# Mutations at the interface between a nanobody and Vibrio CutA

The target was the divalent-cation tolerance protein CutA from Vibrio: MTETPFCMVLTTINSQEGCQAIVSRLLSAQLVACIQTLPISSHYRWEGEICTDQEILLLMKTQSRHYQAVESAIREVHSYEIPQIIQIPVMDGFQAYLHWVETVTLHPEERG

The starting binder was a 121-residue nanobody (VHH): QVQLQESGGGLVQPGGSLRLSCAASGRTFSILSDSWFRQAPGKEREFVATARRSSGRTFYADSVQGRFTVSRDNAKNTVYLQMNSLKPEDTAVYYCAIVLSRNPFSSEWYWGQGTQVTVSS

Co-folded model of the target and the binder:
């Protein structure tokens, strides 16, 4: 077993409207099972200065094999040039929940 | 900086069509995407459609997929929303928006003042 079958995907965005577009794109395409959102303050360096943004963190749960499709879908609608999009493998979890994640997201030979 | 002016709203019967226009003036570079949102009375503003300028790709909310089409006339710096097969549920104020890069990791949104679309028999 070289990789975990489930993952989280994280992205951030600085508007409610941008968040809504991402949520709509991913759920309608059945690429993720759920998306949780959380208001955050982001602090980062850009061109020698420290920038502060109020953002929304999106936490997505899906199968690891969907990561590339999720990344591509986010890029299509995301309002940043270089958005944060990162994958976090799920080491283990409540099996009924993980089974649900598998059931509600796309399969190569099934349509969901 | 950038000013957006929407037009084309009005009263239409169910099943009818309208075309909304959004003309942009002022600074016209660094625009990443054009979007449409709508807000019905008592509801939060909701996503309708977006078009990415670099690729031309479009994306639509499920509730309007197949009925609405975004297009752009670069010569007029105007984006359009063609709305077909309108339903009473489409009644809302429609807003256009453009998204500009603030830096590679952040964006700014500019909004029009909105145009009313009313679908009723």
């Amino acid at each position: 077993m070289t990789e975990t079958p489930f993952c989280m995907v994280l992205t951030t965005i600085n508007s409610q409207e941008g968040c809504q577009a991402i949520v709509s794109r991913l759920l309608s395409a059945q690429l993720v099972a759920c998306i949780q959102t959380l208001p955050i303050s982001s602090h980062y360096r850009w061109e020698g200065e420290i920038c502060t943004d109020q953002e929304i963190l999106l936490l997505m749960k899906t199968q690891s094999r969907h990561y590339q499709a999720v990344e591509s879908a986010i890029r299509e609608v995301h309002s940043y040039e270089i958005p944060q999009i990162i994958q976090i493998p799920v080491m283990d979890g409540f099996q009924a929940y993980l089974h649900w994640v598998e059931t509600v997201t796309l399969h190569p030979e099934e349509r969901g | 900086q950038v000013q957006l002016q929407e037009s084309g709203g009005g009263l239409v019967q169910p099943g009818g069509s309208l075309r909304l226009s959004c003309a942009a003036s002022g600074r016209t570079f660094s625009i990443l995407s054009d979007s449409w949102f709508r807000q019905a009375p008592g509801k939060e503003r909701e996503f309708v459609a977006t078009a990415r300028r670099s690729s031309g790709r479009t994306f639509y909310a499920d509730s309007v997929q197949g009925r609405f089409t975004v297009s752009r006339d670069n010569a007029k710096n105007t984006v359009y929303l063609q709305m077909n097969s309108l339903k009473p549920e489409d009644t809302a104020v429609y807003y256009c928006a453009i998204v500009l890069s603030r830096n590679p990791f952040s964006s700014e949104w500019y909004w029009g003042q909105g145009t009313q679309v009313t679908v009723s028999s």

Residues are numbered sequentially along each chain, not by an antibody scheme. All structures and effects on binding described here were computed, not measured.

The site had three adjoining parts. The nanobody's CDR3 lay across target N14, the strand residues Y44, W46 and D53, and the loop from H78 to I82, whose E81 also met CDR1. CDR2 faced the helix around target E76 and V77, while the framework covered the helix bearing E17, Q20 and A21.

Each design was made from, and compared with, the best design so far, called the template. Mutations, always in the binder, were carried forward only when a design became the new template.

## CDR3 and the neighbouring CDR2 contacts

Design 1 combined S101F and S106T in CDR3 and was expected to reduce affinity greatly. In the template, S101 hydrogen-bonded to target E81, and S106 to target N14 and D53. Phenylalanine cannot replace the first bond, and threonine adds a methyl group that may crowd the second site. The complex could not be modelled reliably, so these explanations remained inferences.

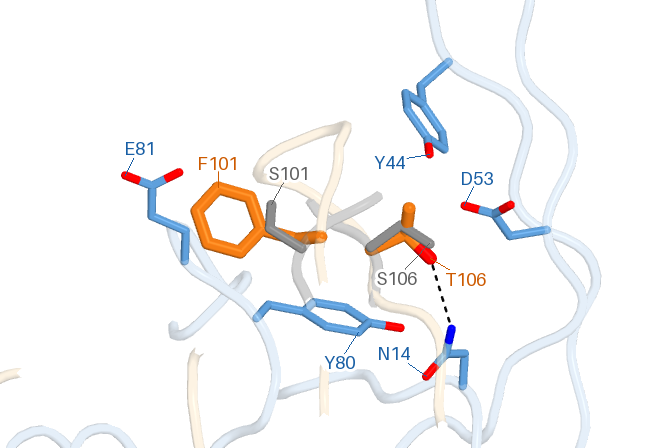
S101F and S106T near target N14, D53 and E81, with old side chains in gray, new ones in orange and target residues in blue. Here and below, any dashes link polar atoms that lie close in one sampled model; some don't hold up in repeat predictions, and the text doesn't count them.

Design 2, with S106P and S107N, also gave a large expected reduction in affinity. Template S107 hydrogen-bonded to target N14 and S79 and rested against S79 and Y80. No dependable binding geometry emerged, but proline removes the hydroxyl at 106 and restricts the backbone, while asparagine may be too large for position 107.

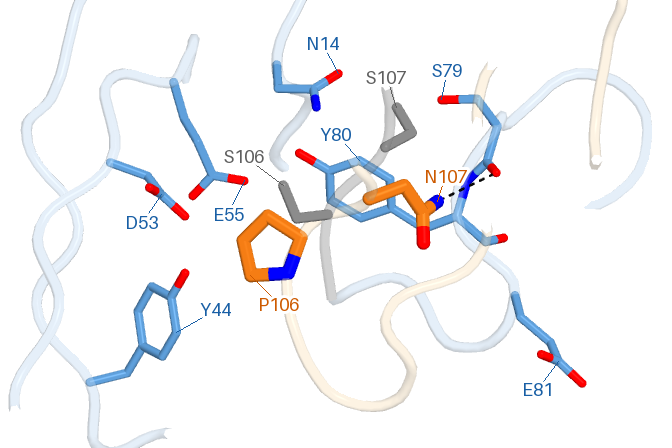
S106P and S107N beside target N14, D53, S79 and Y80.

Pairing R52Y in CDR2 with F105Y in CDR3, design 3 was expected to reduce affinity sharply. R52 had donated hydrogen bonds to the backbone of target R75, E76 and H78, as suits a positive group at the end of a helix. F105 had nestled against target Y44, W46 and I82. The tyrosines removed that charge and added a hydroxyl to the nonpolar ring, but their positions in the complex were uncertain.

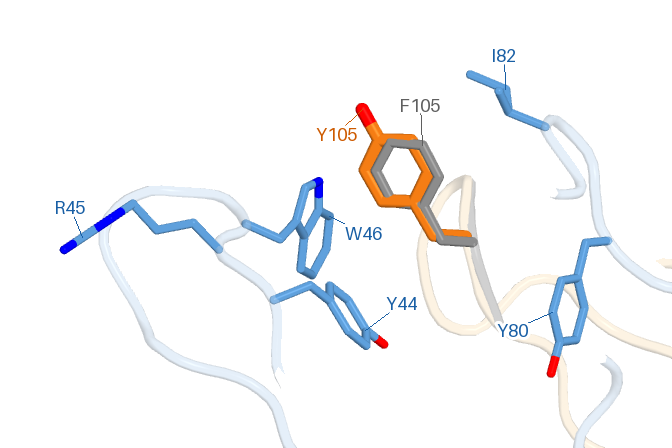
F105Y with target Y44, W46 and I82.

In design 4, S101G and F105L were expected to reduce affinity. Glycine lost the serine's hydrogen bond and only grazed target E81. Leucine still met target Y44 and I82 but no longer W46, suggesting that a smaller hydrophobic side chain covered this patch incompletely. Either loss could have contributed.

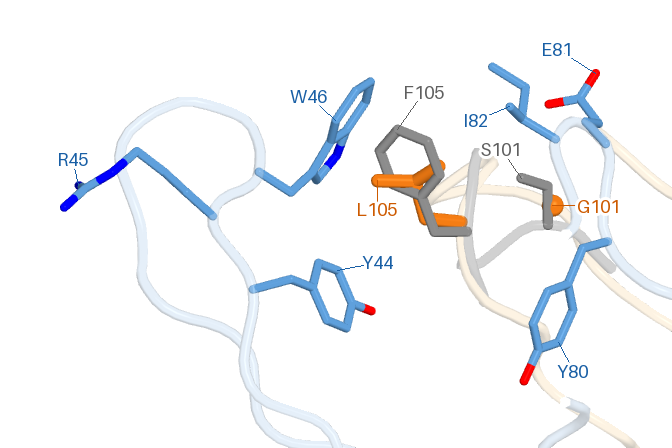
S101G and F105L among target Y44, W46, E81 and I82.

Reduced affinity was likewise expected for design 5, which carried F105W and S106M. The model gave no trustworthy placement for comparison with the old contacts. Tryptophan may have overfilled the space beside target Y44, W46 and I82, and methionine lacks the hydroxyl that had engaged target N14 and D53.

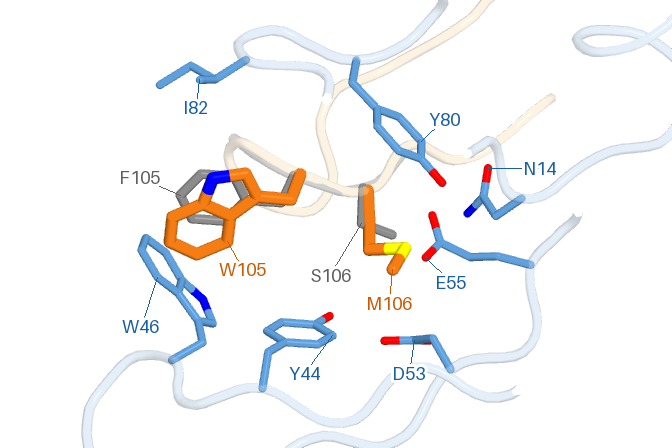
F105W and S106M near target N14, Y44, W46, D53 and I82.

Design 6 joined S101N to F105Y, and the expected reduction in affinity was large. Asparagine can form hydrogen bonds, but whether it preserved the serine's bond to target E81 was unknown because the binding arrangement was unresolved. The tyrosine hydroxyl at the hydrophobic patch was again a possible cause.

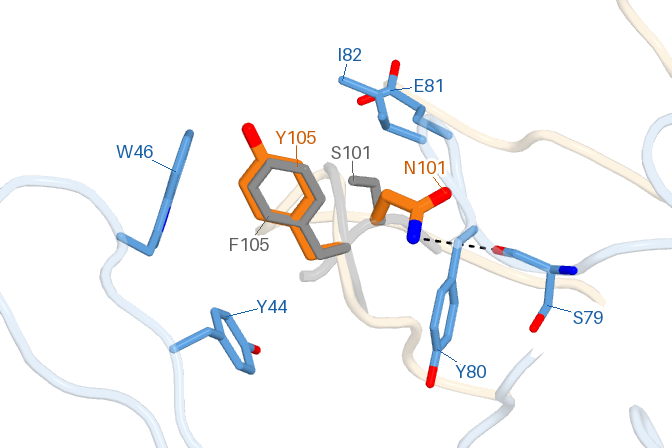
S101N and F105Y alongside target Y44, W46, E81 and I82.

S101H and S106D, in design 7, were expected to reduce affinity. Aspartate put a negative charge where serine had bonded to the acidic target D53, and histidine added bulk next to target E81. Repulsion and crowding were plausible, although the model was too uncertain to show either.

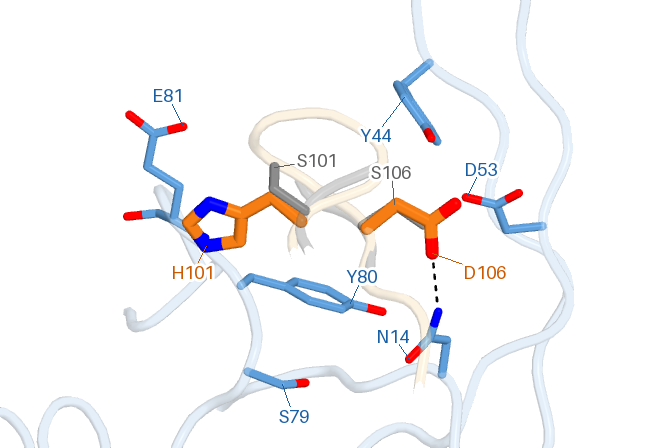
S101H and S106D with target N14, D53 and E81.

For design 8, F59L in CDR2 and S107K in CDR3 brought a steep expected reduction in affinity. F59 had lain over target S24, R25 and V77, a surface that leucine would probably cover less fully. Lysine put a long, charged chain where a small serine had fitted between target N14, S79 and Y80. No reliable new contacts could be assigned.

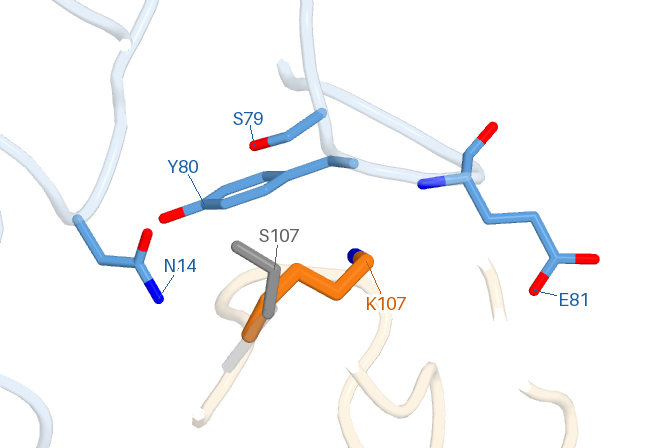
S107K next to target N14, S79 and Y80.

## CDR1 and CDR2 along the E76 to E81 segment

Design 9 introduced L32M in CDR1 and T58A in CDR2 and was expected to enhance affinity. Methionine lay against target E81 as leucine had, and residue 58 had no persistent target contact in either form. Framework F47 gained contact with target S24, perhaps through a small shift of the binder, but the contacts did not clearly explain the gain. This design became the template.

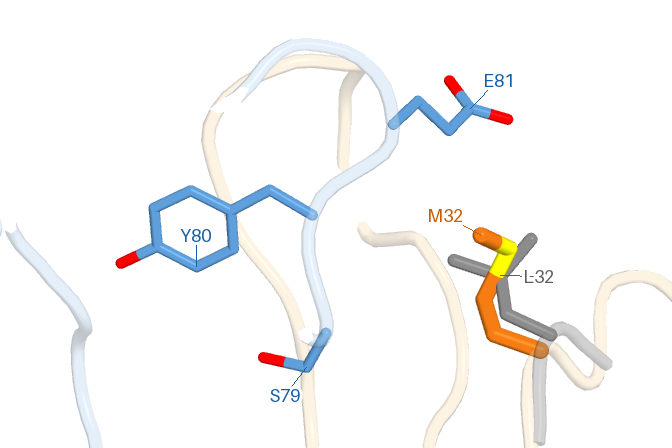
L32M beside target S79, Y80 and E81.

With M32T and R52H, design 10 was expected to reduce affinity substantially. Threonine traded the contact with target E81 for a hydrogen bond to the backbone of target S79. Histidine leaned on target E76 but lost the bond to the H78 backbone that arginine made in this template, probably for lack of reach. The salt bridge from framework R45 to target E17 also disappeared.

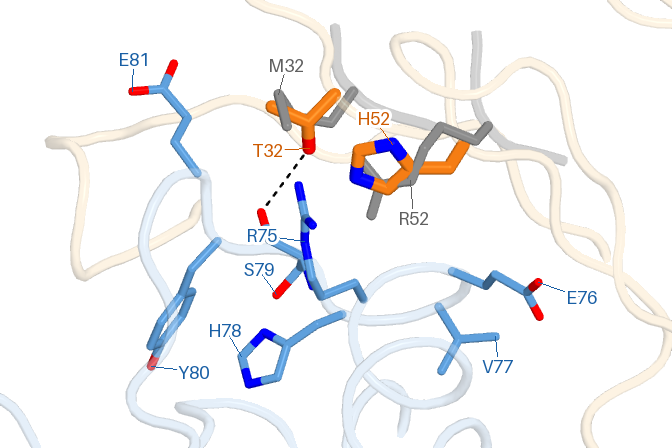
M32T and R52H along target E76, H78, S79 and E81.

Design 11 carried R52K and R57N, both in CDR2, and was expected to leave affinity essentially unchanged. Lysine kept the hydrogen bond to the backbone of target H78 and lay against E76, suggesting that another long, positive side chain could serve at 52. Asparagine gave up the salt bridge from position 57 to target E76 without an evident net cost. The template was retained.

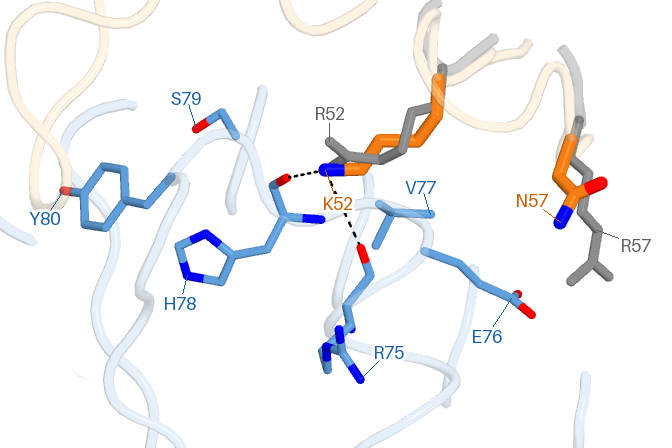
R52K and R57N near target R75, E76 and H78.

## The CDR3 tip and the surrounding loops

N103G and F105S, the mutations of design 12, were expected to reduce affinity severely. N103 had hydrogen-bonded to target Y44 and rested on W46, whereas glycine merely brushed E81. Serine at 105 met target Y80 and bonded to the I82 backbone, but left the aromatic pair Y44 and W46. Binder S106 also lost its bonds to target N14 and D53. A new contact between binder M32 and target S79 evidently did not compensate.

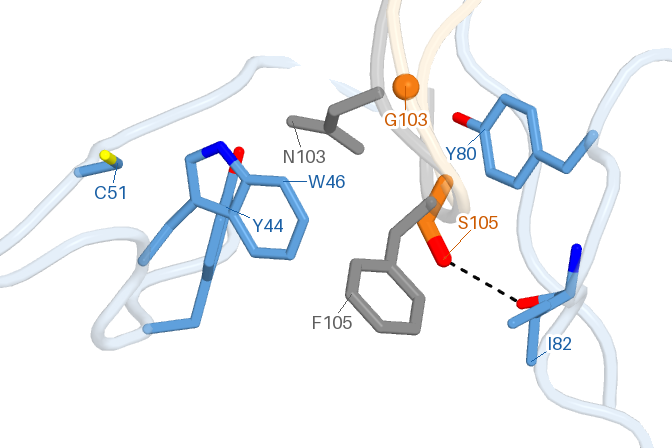
N103G and F105S with target Y44, W46, Y80 and I82.

Enhanced affinity was expected for design 13, which combined S30N in CDR1 with S55T in CDR2. Neither position contacted the target consistently before or after, and binder S106 lost its hydrogen bond to target D53. The contacts therefore did not account for the improvement, though they suggested that this bond was dispensable. Both mutations passed into the new template.

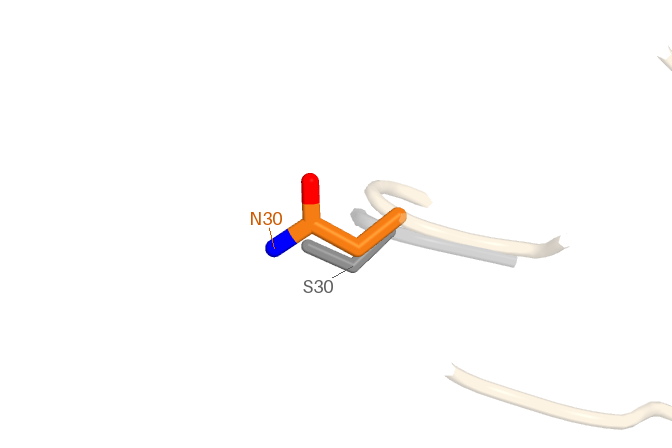
S30N, with no target residue close enough to be drawn.

Design 14 brought F59L and F105Y together, with a large expected reduction in affinity. Leucine kept contact with target R25 and V77 but not E76, which F59 reached in this template, and framework F37 lost contact with target Q20. Tyrosine retained the phenylalanine's partners, target Y44, W46 and I82. Burying its hydroxyl may have been costly, since every design with F105Y fared much worse, but the mutation was never tested alone.

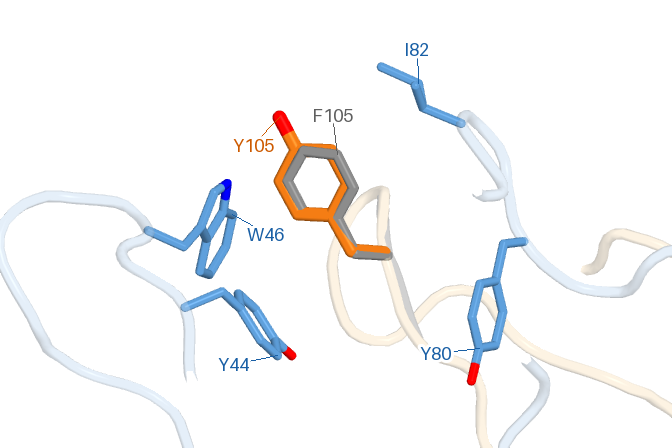
F105Y against target Y44, W46 and I82.

In design 15, the CDR2 mutations R52I and F59Q were expected to reduce affinity drastically. Isoleucine could not replace the arginine's bonds to the backbone of target R75, E76 and H78, and only skimmed E76. Glutamine lost target R25 and made marginal contact with E76 and V77. Framework F37 also lost target Q20, and F47 lost Q20 and A21, suggesting that CDR2 helped to seat the framework. Binder S106 regained its bond to target D53, which did not offset these losses.

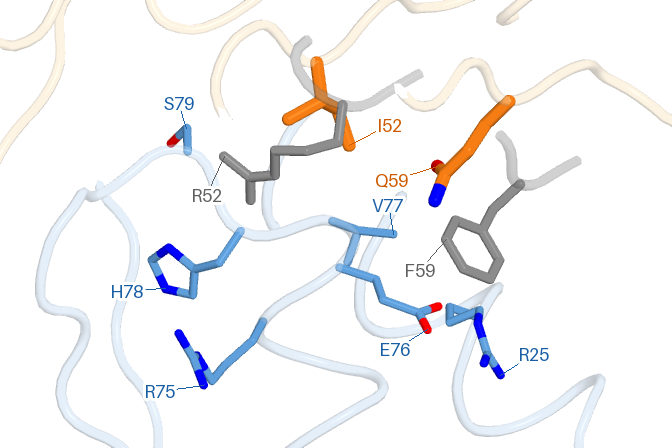
R52I and F59Q near target R25, R75, E76, V77 and H78.

Design 16, with R102G and N103R in CDR3, was expected to reduce affinity. R102 had formed a salt bridge with target D53 at the start but by now only grazed N14, and glycine made no lasting contact. Arginine at 103 preserved the interactions with target Y44 and W46 and added C51. The contacts did not explain the decline, although glycine may have made the loop too flexible.

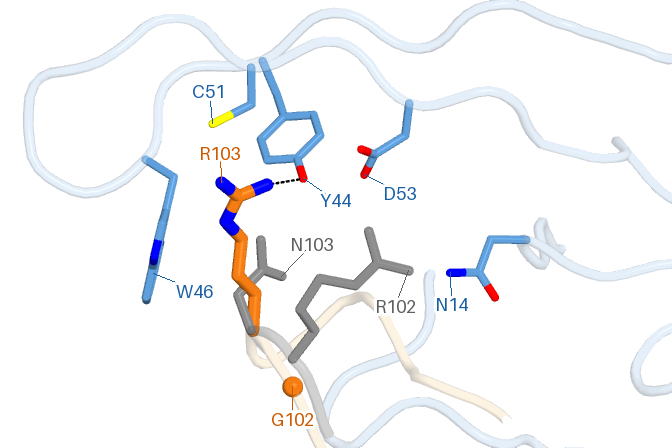
R102G and N103R beside target N14, Y44, W46 and C51.

R57K in CDR2 and L100Q in CDR3 made up design 17, which was expected to enhance affinity. Lysine maintained the salt bridge to target E76, and glutamine lightly touched target S79, where leucine had made no stable contact. Nearby, binder S101 gave up its packing against target E81, settled against Y80 and hydrogen-bonded to the E81 backbone, while binder P104 gained packing against E81. A better seating of CDR3 may explain the gain, though neither mutation was isolated. This design became the template.

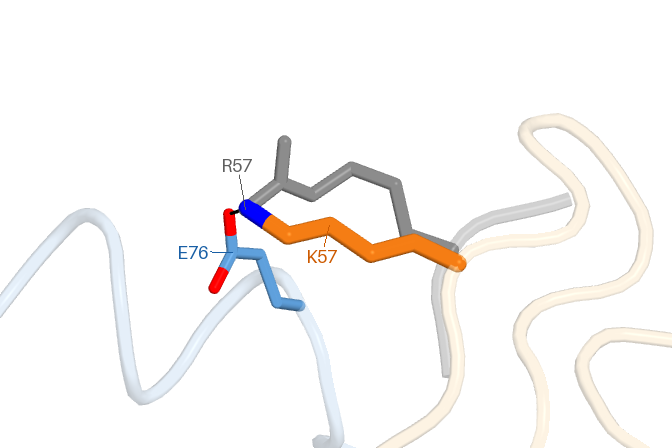
R57K with target E76.

## The resulting complex

Design 17 was the best overall, carrying S30N, L32M, S55T, R57K, T58A and L100Q: QVQLQESGGGLVQPGGSLRLSCAASGRTFNIMSDSWFRQAPGKEREFVATARRSTGKAFYADSVQGRFTVSRDNAKNTVYLQMNSLKPEDTAVYYCAIVQSRNPFSSEWYWGQGTQVTVSS

It was expected to enhance affinity greatly over the starting nanobody, and its interface was modelled with confidence. In this model, binder N30 hydrogen-bonded to target E81, a contact not seen when the mutation was introduced.

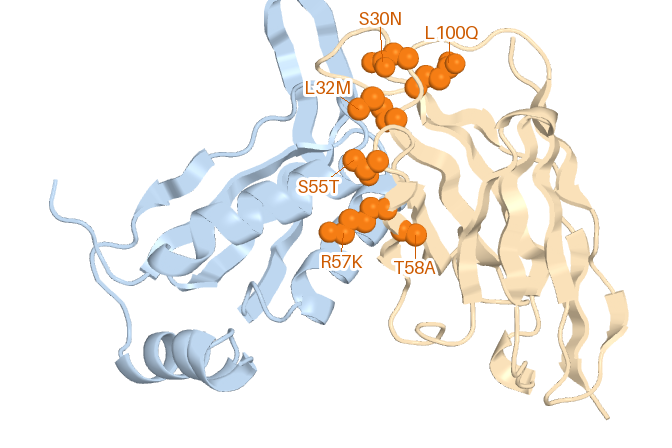
The whole final complex, with the target in pale blue, the binder in pale orange and side chains that differ from the start as orange spheres.

## What CutA wants from a binder

The predictions favored keeping the CDR3 core: phenylalanine at 105 against target Y44, W46 and I82, asparagine at 103 bonding to Y44, and small serines at 101, 106 and 107 beside target N14 and the S79 to E81 loop. In CDR2 they favored a long, positive side chain at 52, arginine or lysine, reaching the target H78 backbone, and phenylalanine at 59 over target R25 and V77. The salt bridge from position 57 to target E76 appeared less important.

Binder P104 bonded to the backbone of target E81 and I82, while F37, R45, F47, W109 and W111 covered the target helix around E17 and Q20. These residues were never mutated, so their tolerance was unknown.

The predictions argued against replacing the CDR3 serines, resizing F105 or adding a hydroxyl to it, removing the charge at 52, and shrinking F59. Because mutations always came in pairs, these preferences remained inferences. The expected gains all came from modest changes around the edge of the interface that left its core residues in place.